# Mutating an antibody Fv against a YCII-related protein

The target is a bacterial YCII-related domain-containing protein.

Target sequence: MSDVTHYLYKIQPSRPEMLTHGPTPKEAEIVSQHFAYLKQLTEQGVVILAGRTLNTDESSFGIVILQADSETTARQVMNHDPAVKHEVMHAELFPYRIALMAQNDGP

Starting Fv, numbered sequentially along each chain: VH: QVQLVQSGAEVKKPGSSVKVSCKASGGSSSERLYYLSWVRQAPGQGLEWMGGINPFRGKTNYAQKFQGRVTITADESTSTAYMELSSLRSEDTAVYYCARIFVISSAYVWGQGTTVTVSS VL: DIQMTQSPSSVSTSVGDRVTITCRASQDVADKLAWYQQKPGKAPKLLIYDADTLESGVPSRFSGSGSGTDFTLTISTLQPEDFATYYCQQSYITPYTFGGGTKVDIK

Every structure and effect on binding here is computed, not measured.

## 1. Heavy 57

Would heavy R57->H tighten or loosen the grip on the target?

Prediction: Neither, likely. In CDR-H2, arginine lies against target G45 and I48. Histidine gives up I48 but hydrogen-bonds to target Q67 and the G45 backbone, apparently an even trade. The starting design remains the template.

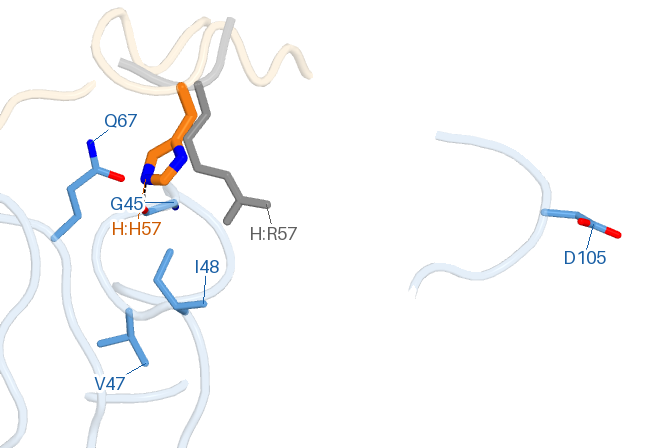
Heavy R57->H near target G45, I48 and Q67, with the old side chain gray, the new one orange and target residues blue. Each close-up shows one of several predicted models, with close polar atoms joined by dashes; some don't hold up in repeat predictions, and the text doesn't count them.

## 2. Heavy 104

Would heavy I104->W be a step backward?

Prediction: No, a step forward. This CDR-H3 isoleucine touches V77 and H80 on a target helix. Tryptophan also reaches T73 and Q76 and adds a backbone hydrogen bond with H80. Its broad ring probably covers the helix better. This mutant becomes the template.

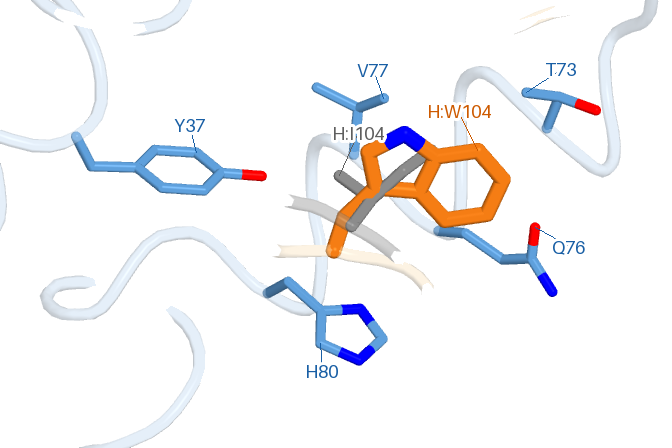
Heavy I104->W beside target T73, Q76, V77 and H80.

## 3. Heavy 57

Is it true that heavy R57->S binds more poorly than the template?

Prediction: No, it binds more strongly. In the current template, arginine hydrogen-bonds to target Q67 and the G45 backbone, whereas serine only grazes this region. The contacts do not explain the gain; perhaps pinning down a long, flexible side chain costs more than it returns. S57 joins W104 in the template.

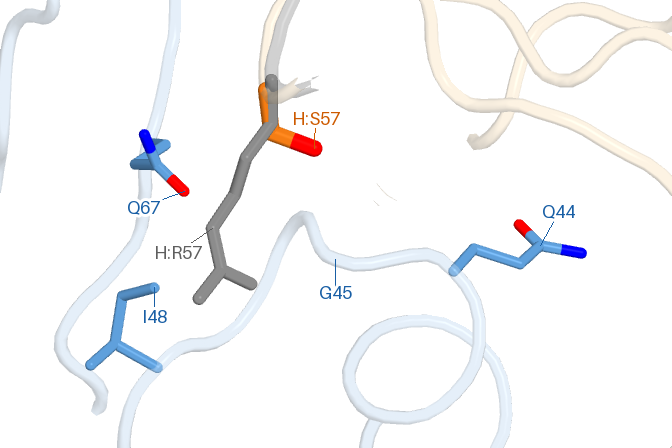
Heavy R57->S near target Q44, G45, I48 and Q67.

## 4. Heavy 31

Will the target be held less tightly after heavy E31->D?

Prediction: No, about equally tightly. This CDR-H1 mutation shortens the side chain while keeping its charge, and neither residue touches the target consistently. The template stays.

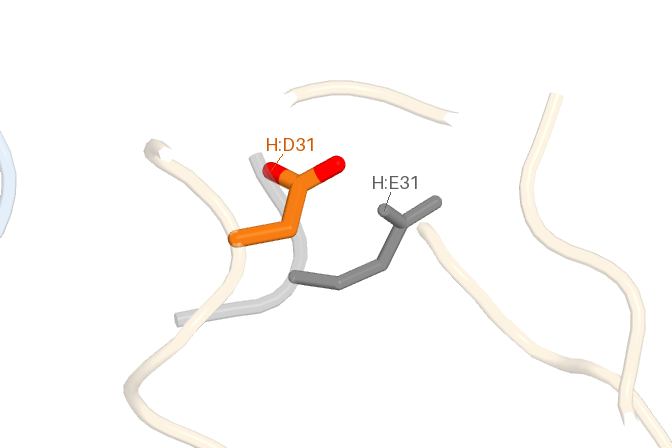
Heavy E31->D, with no target residue near enough to draw.

## 5. Heavy 33 and 35, light 32 and 91

Is heavy L33->P/heavy Y35->W/light K32->S/light S91->I a stronger or weaker binder?

Prediction: Much weaker. In CDR-H1, proline loses leucine's contact with target T73, while tryptophan still rests on target Q44. Light S32 trades packing on target A36 and Q40 for a hydrogen bond to Q40. Light I91, lacking a hydroxyl, bonds to Q40 only through its backbone. No single mutation can be blamed, and none is kept.

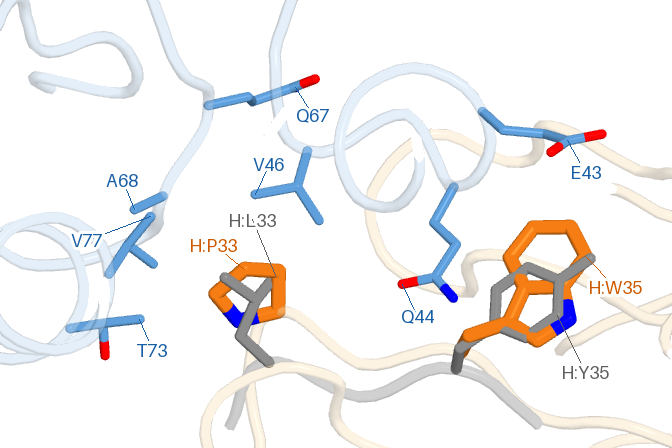
Heavy L33->P/Y35->W near target Q44, V46, A68 and T73.

## 6. Light 32

Would light K32->S alone tighten or loosen the grip?

Prediction: Loosen it. The CDR-L1 lysine lies along target A36 and Q40, a helical turn apart. Serine scarcely reaches A36, so lost packing is the likely cost. The template keeps lysine.

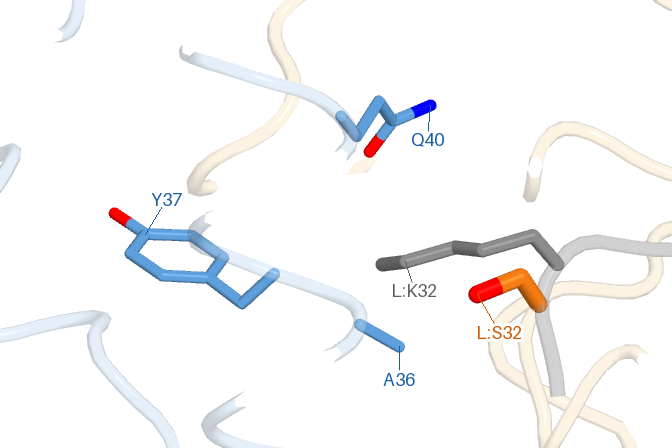
Light K32->S facing target A36, Y37 and Q40.

## 7. Heavy 56

Would heavy F56->L set the binder back?

Prediction: No, it is more like standing still. Both CDR-H2 side chains sit against target Q67, A68 and D69, where a strand runs into a loop. Hydrophobic contact seems sufficient without an aromatic ring. F56 stays.

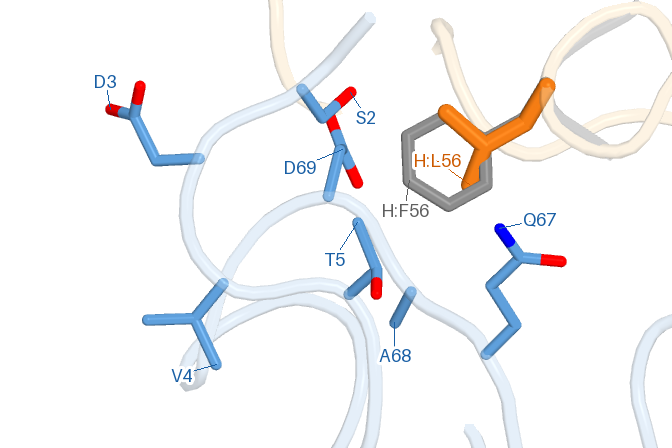
Heavy F56->L beside target T5, Q67, A68 and D69.

## 8. Heavy 33, 35, 59 and 103

Is a colleague right to expect poorer binding from heavy L33->F/Y35->V/K59->R/V103->T?

Prediction: Yes, far poorer. Heavy F33 loses leucine's packing on target V46, A68 and T73, and the more polar heavy T103 leaves V46 too. Heavy V35 still meets target Q44, and heavy R59 bonds to the target E43 backbone. Light T94 and Y96 lose their hydrogen bonds to target E43 and Q44, suggesting a disturbance across both chains. The individual effects cannot be separated, and the template stays.

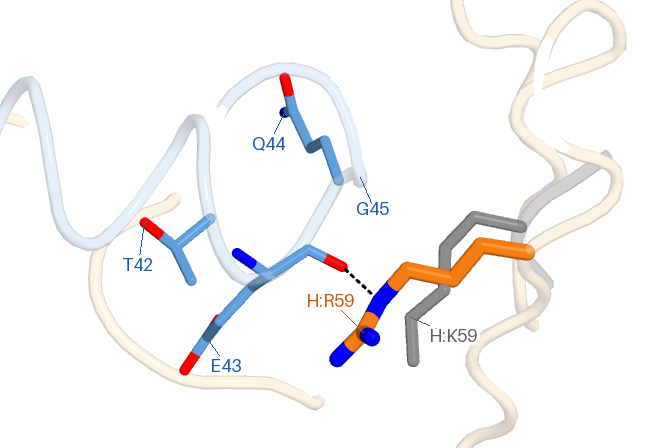
Heavy K59->R near target E43, Q44 and G45.

## 9. Heavy 57

Will the target be bound less tightly after heavy S57->L?

Prediction: Yes, much less tightly. Serine skims target Q44, G45 and Q67; leucine finds no lasting contact, and heavy N61 loses its bond to the target E43 backbone. Leucine may bring bulk without the hydrogen bonding that partly compensates for arginine or histidine. Serine stays.

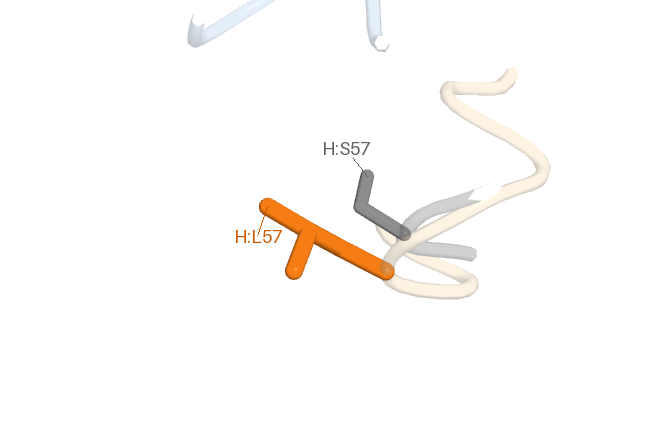
Heavy S57->L, with the old binder laid onto the new pose and no target residue close enough to draw.

## 10. Light 92

Does light Y92->W make a stronger or weaker binder?

Prediction: A far weaker one. The CDR-L3 tyrosine rests on target A36 and K39. Tryptophan adds target F35 and a backbone hydrogen bond with K39, but the bonds from light Y96 to target Q44 and heavy N61 to target E43 disappear. The larger ring may nudge the helix out of register. The mutant is dropped.

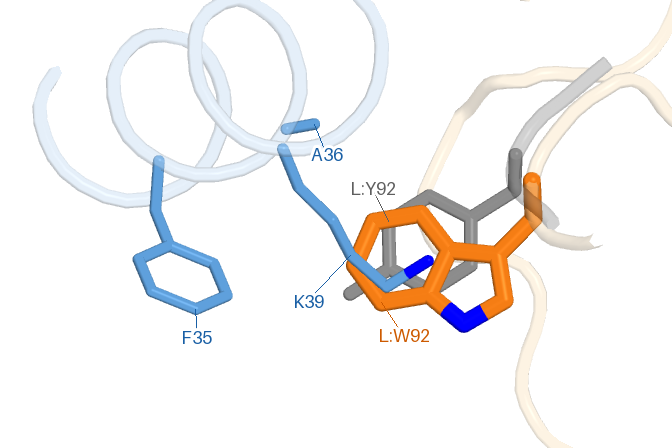
Light Y92->W against target F35, A36 and K39.

## 11. Light 92

Would light Y92->P tighten or loosen the grip?

Prediction: Neither, likely. Proline only brushes target A36 and K39, where tyrosine packs, yet little seems lost. This position apparently tolerates less bulk more readily than more. The template retains Y92.

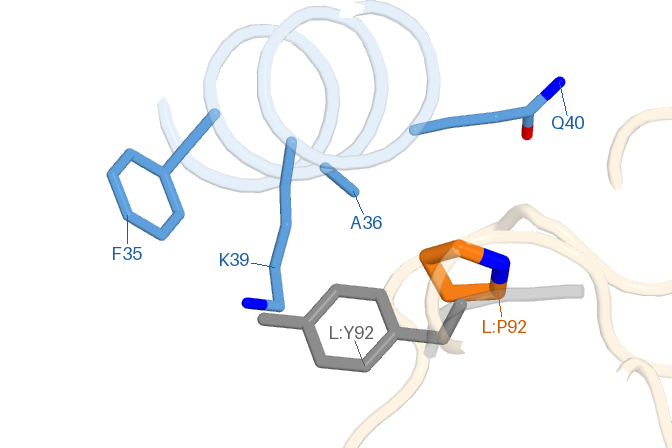
Light Y92->P near target A36, K39 and Q40.

## 12. Heavy 59 and 104, light 31 and 32

Would heavy K59->R/heavy W104->I/light D31->E/light K32->S be a step backward?

Prediction: Yes, a large one. In the template, heavy K59 touches target Q44 and G45, heavy W104 covers the target's Q76 to H80 stretch, and light D31 and K32 meet target Q33, A36 and Q40. The mutant has no reliable modelled placement, so its contacts are unknown. Heavy I104 and light S32 each fare worse in single comparisons and plausibly contribute. Nothing is kept.

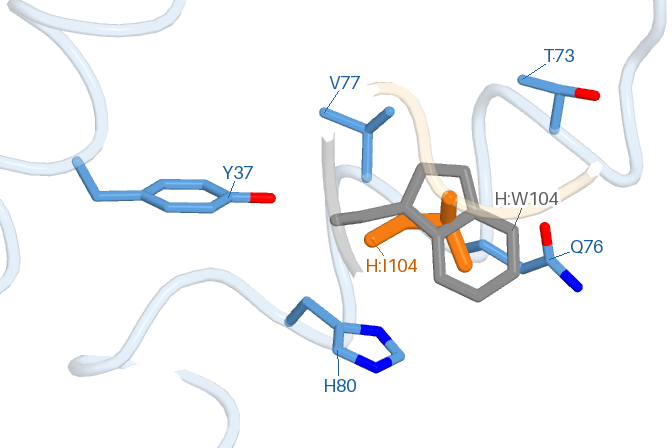
Heavy W104->I with target T73, Q76, V77 and H80.

## 13. Heavy 56

Is it true that heavy F56->Y binds more poorly?

Prediction: Yes, far more poorly. Tyrosine keeps phenylalanine's contacts with target Q67, A68 and D69, but heavy K59 leaves target Q44 and heavy N61 loses its bond to target E43. Local contacts offer no explanation. Since leucine is tolerated, the added hydroxyl may be hard to accommodate. F56 remains.

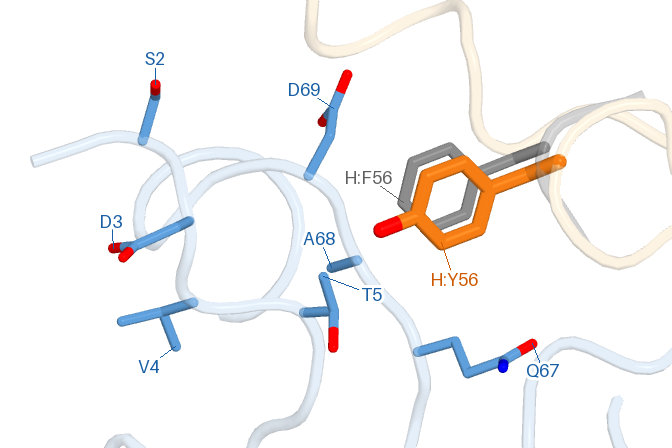
Heavy F56->Y beside target T5, Q67, A68 and D69.

## 14. Heavy 32, 35 and 61, light 32

Will the hold be weaker after heavy R32->A/heavy Y35->R/heavy N61->L/light K32->Y?

Prediction: Yes, far weaker. The original residues contact target D69, Q44, E43 and the A36/Q40 pair, respectively. Leucine cannot reproduce asparagine's side-chain hydrogen bonding, but the mutant's position on the target is too uncertain to identify a cause. The template stays.

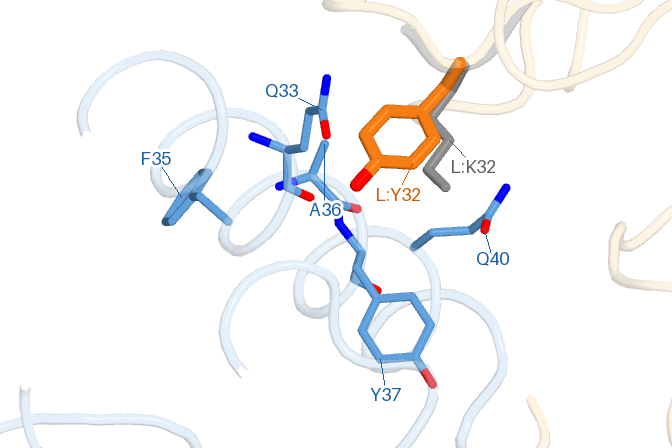
Light K32->Y near target A36, Y37 and Q40, with the mutant laid onto the earlier design's pose.

## 15. Light 96

Is light Y96->R a stronger or weaker binder?

Prediction: Much weaker. The CDR-L3 tyrosine hydrogen-bonds to target Q44, whereas arginine makes only glancing contact with Q40 and Q44. A rigid ring probably positions its polar group better than a flexible chain does. Y96 is retained.

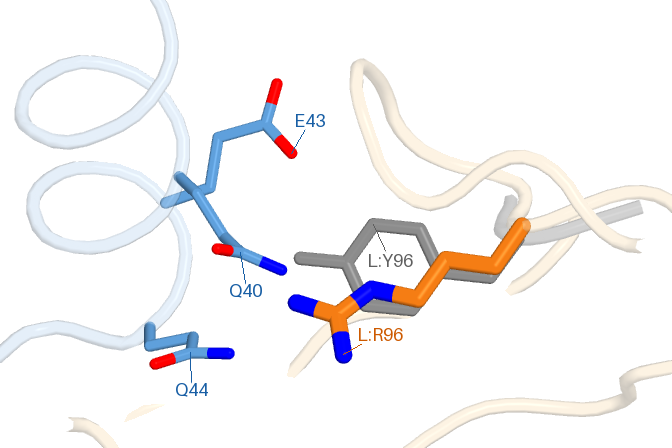
Light Y96->R near target Q40, E43 and Q44.

## 16. Heavy 31 and 101, light 32 and 91

Would heavy E31->D/heavy I101->K/light K32->S/light S91->N tighten or loosen the grip?

Prediction: Tighten it. In CDR-H3, heavy I101 has no steady target contact, but lysine hydrogen-bonds to target Q44. Heavy D31 stays off the target, light S32 gives up lysine's packing, and light N91 keeps only the backbone bond to target Q40. Alone, heavy E31->D is about neutral and light K32->S is unfavorable. That points toward heavy K101, light N91 or the combination, though neither residue is tested separately. All four mutations enter the template.

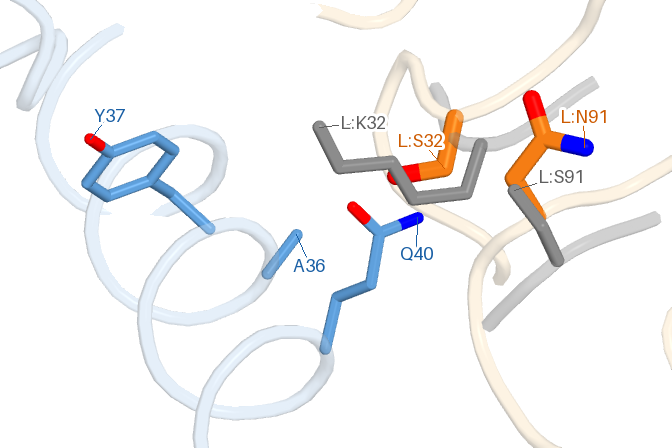
Light K32->S/S91->N facing target A36, Y37 and Q40.

## What the predictions favor

The best design carries heavy E31->D/R57->S/I101->K/I104->W and light K32->S/S91->N. It is predicted to bind far better than the start, with a confidently modelled interface.

Final sequence: VH: QVQLVQSGAEVKKPGSSVKVSCKASGGSSSDRLYYLSWVRQAPGQGLEWMGGINPFSGKTNYAQKFQGRVTITADESTSTAYMELSSLRSEDTAVYYCARKFVWSSAYVWGQGTTVTVSS VL: DIQMTQSPSSVSTSVGDRVTITCRASQDVADSLAWYQQKPGKAPKLLIYDADTLESGVPSRFSGSGSGTDFTLTISTLQPEDFATYYCQQNYITPYTFGGGTKVDIK

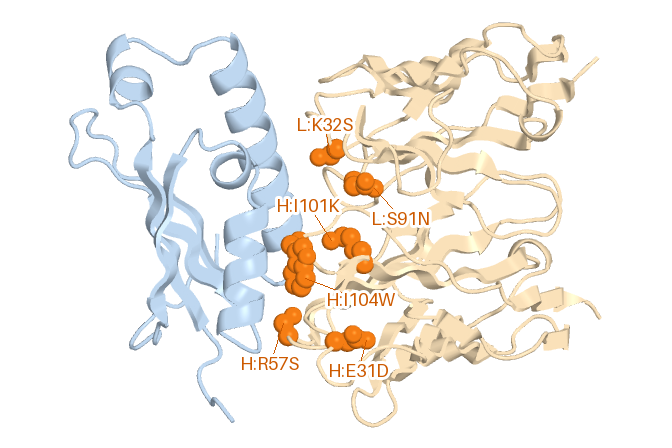
The final complex, with the target pale blue, the binder pale orange and side chains that differ from the start as orange spheres.

The predictions favor well-placed polar partners for target Q40, E43 and Q44. Light N91 reaches Q40 through its backbone; heavy N61 and light T94 and Y96 bond to E43; heavy N54, heavy K101 and light Y96 bond to Q44. Several of the largest predicted losses coincide with broken bonds to E43 or Q44.

Around this polar center, the modelled interface relies on packing: a broad tryptophan at heavy 104 over target T73 to H80, phenylalanine or leucine at heavy 56 against target Q67 to D69, and heavy L33 and V103 on nearby patches. Heavy 57 does best with small, polar serine.

The predictions disfavor leucine at heavy 57, tyrosine at heavy 56, tryptophan at light 92, arginine at light 96 and light K32->S on its own. An extra contact seems to offer little when the hydrogen bonds to target E43 and Q44 suffer for it.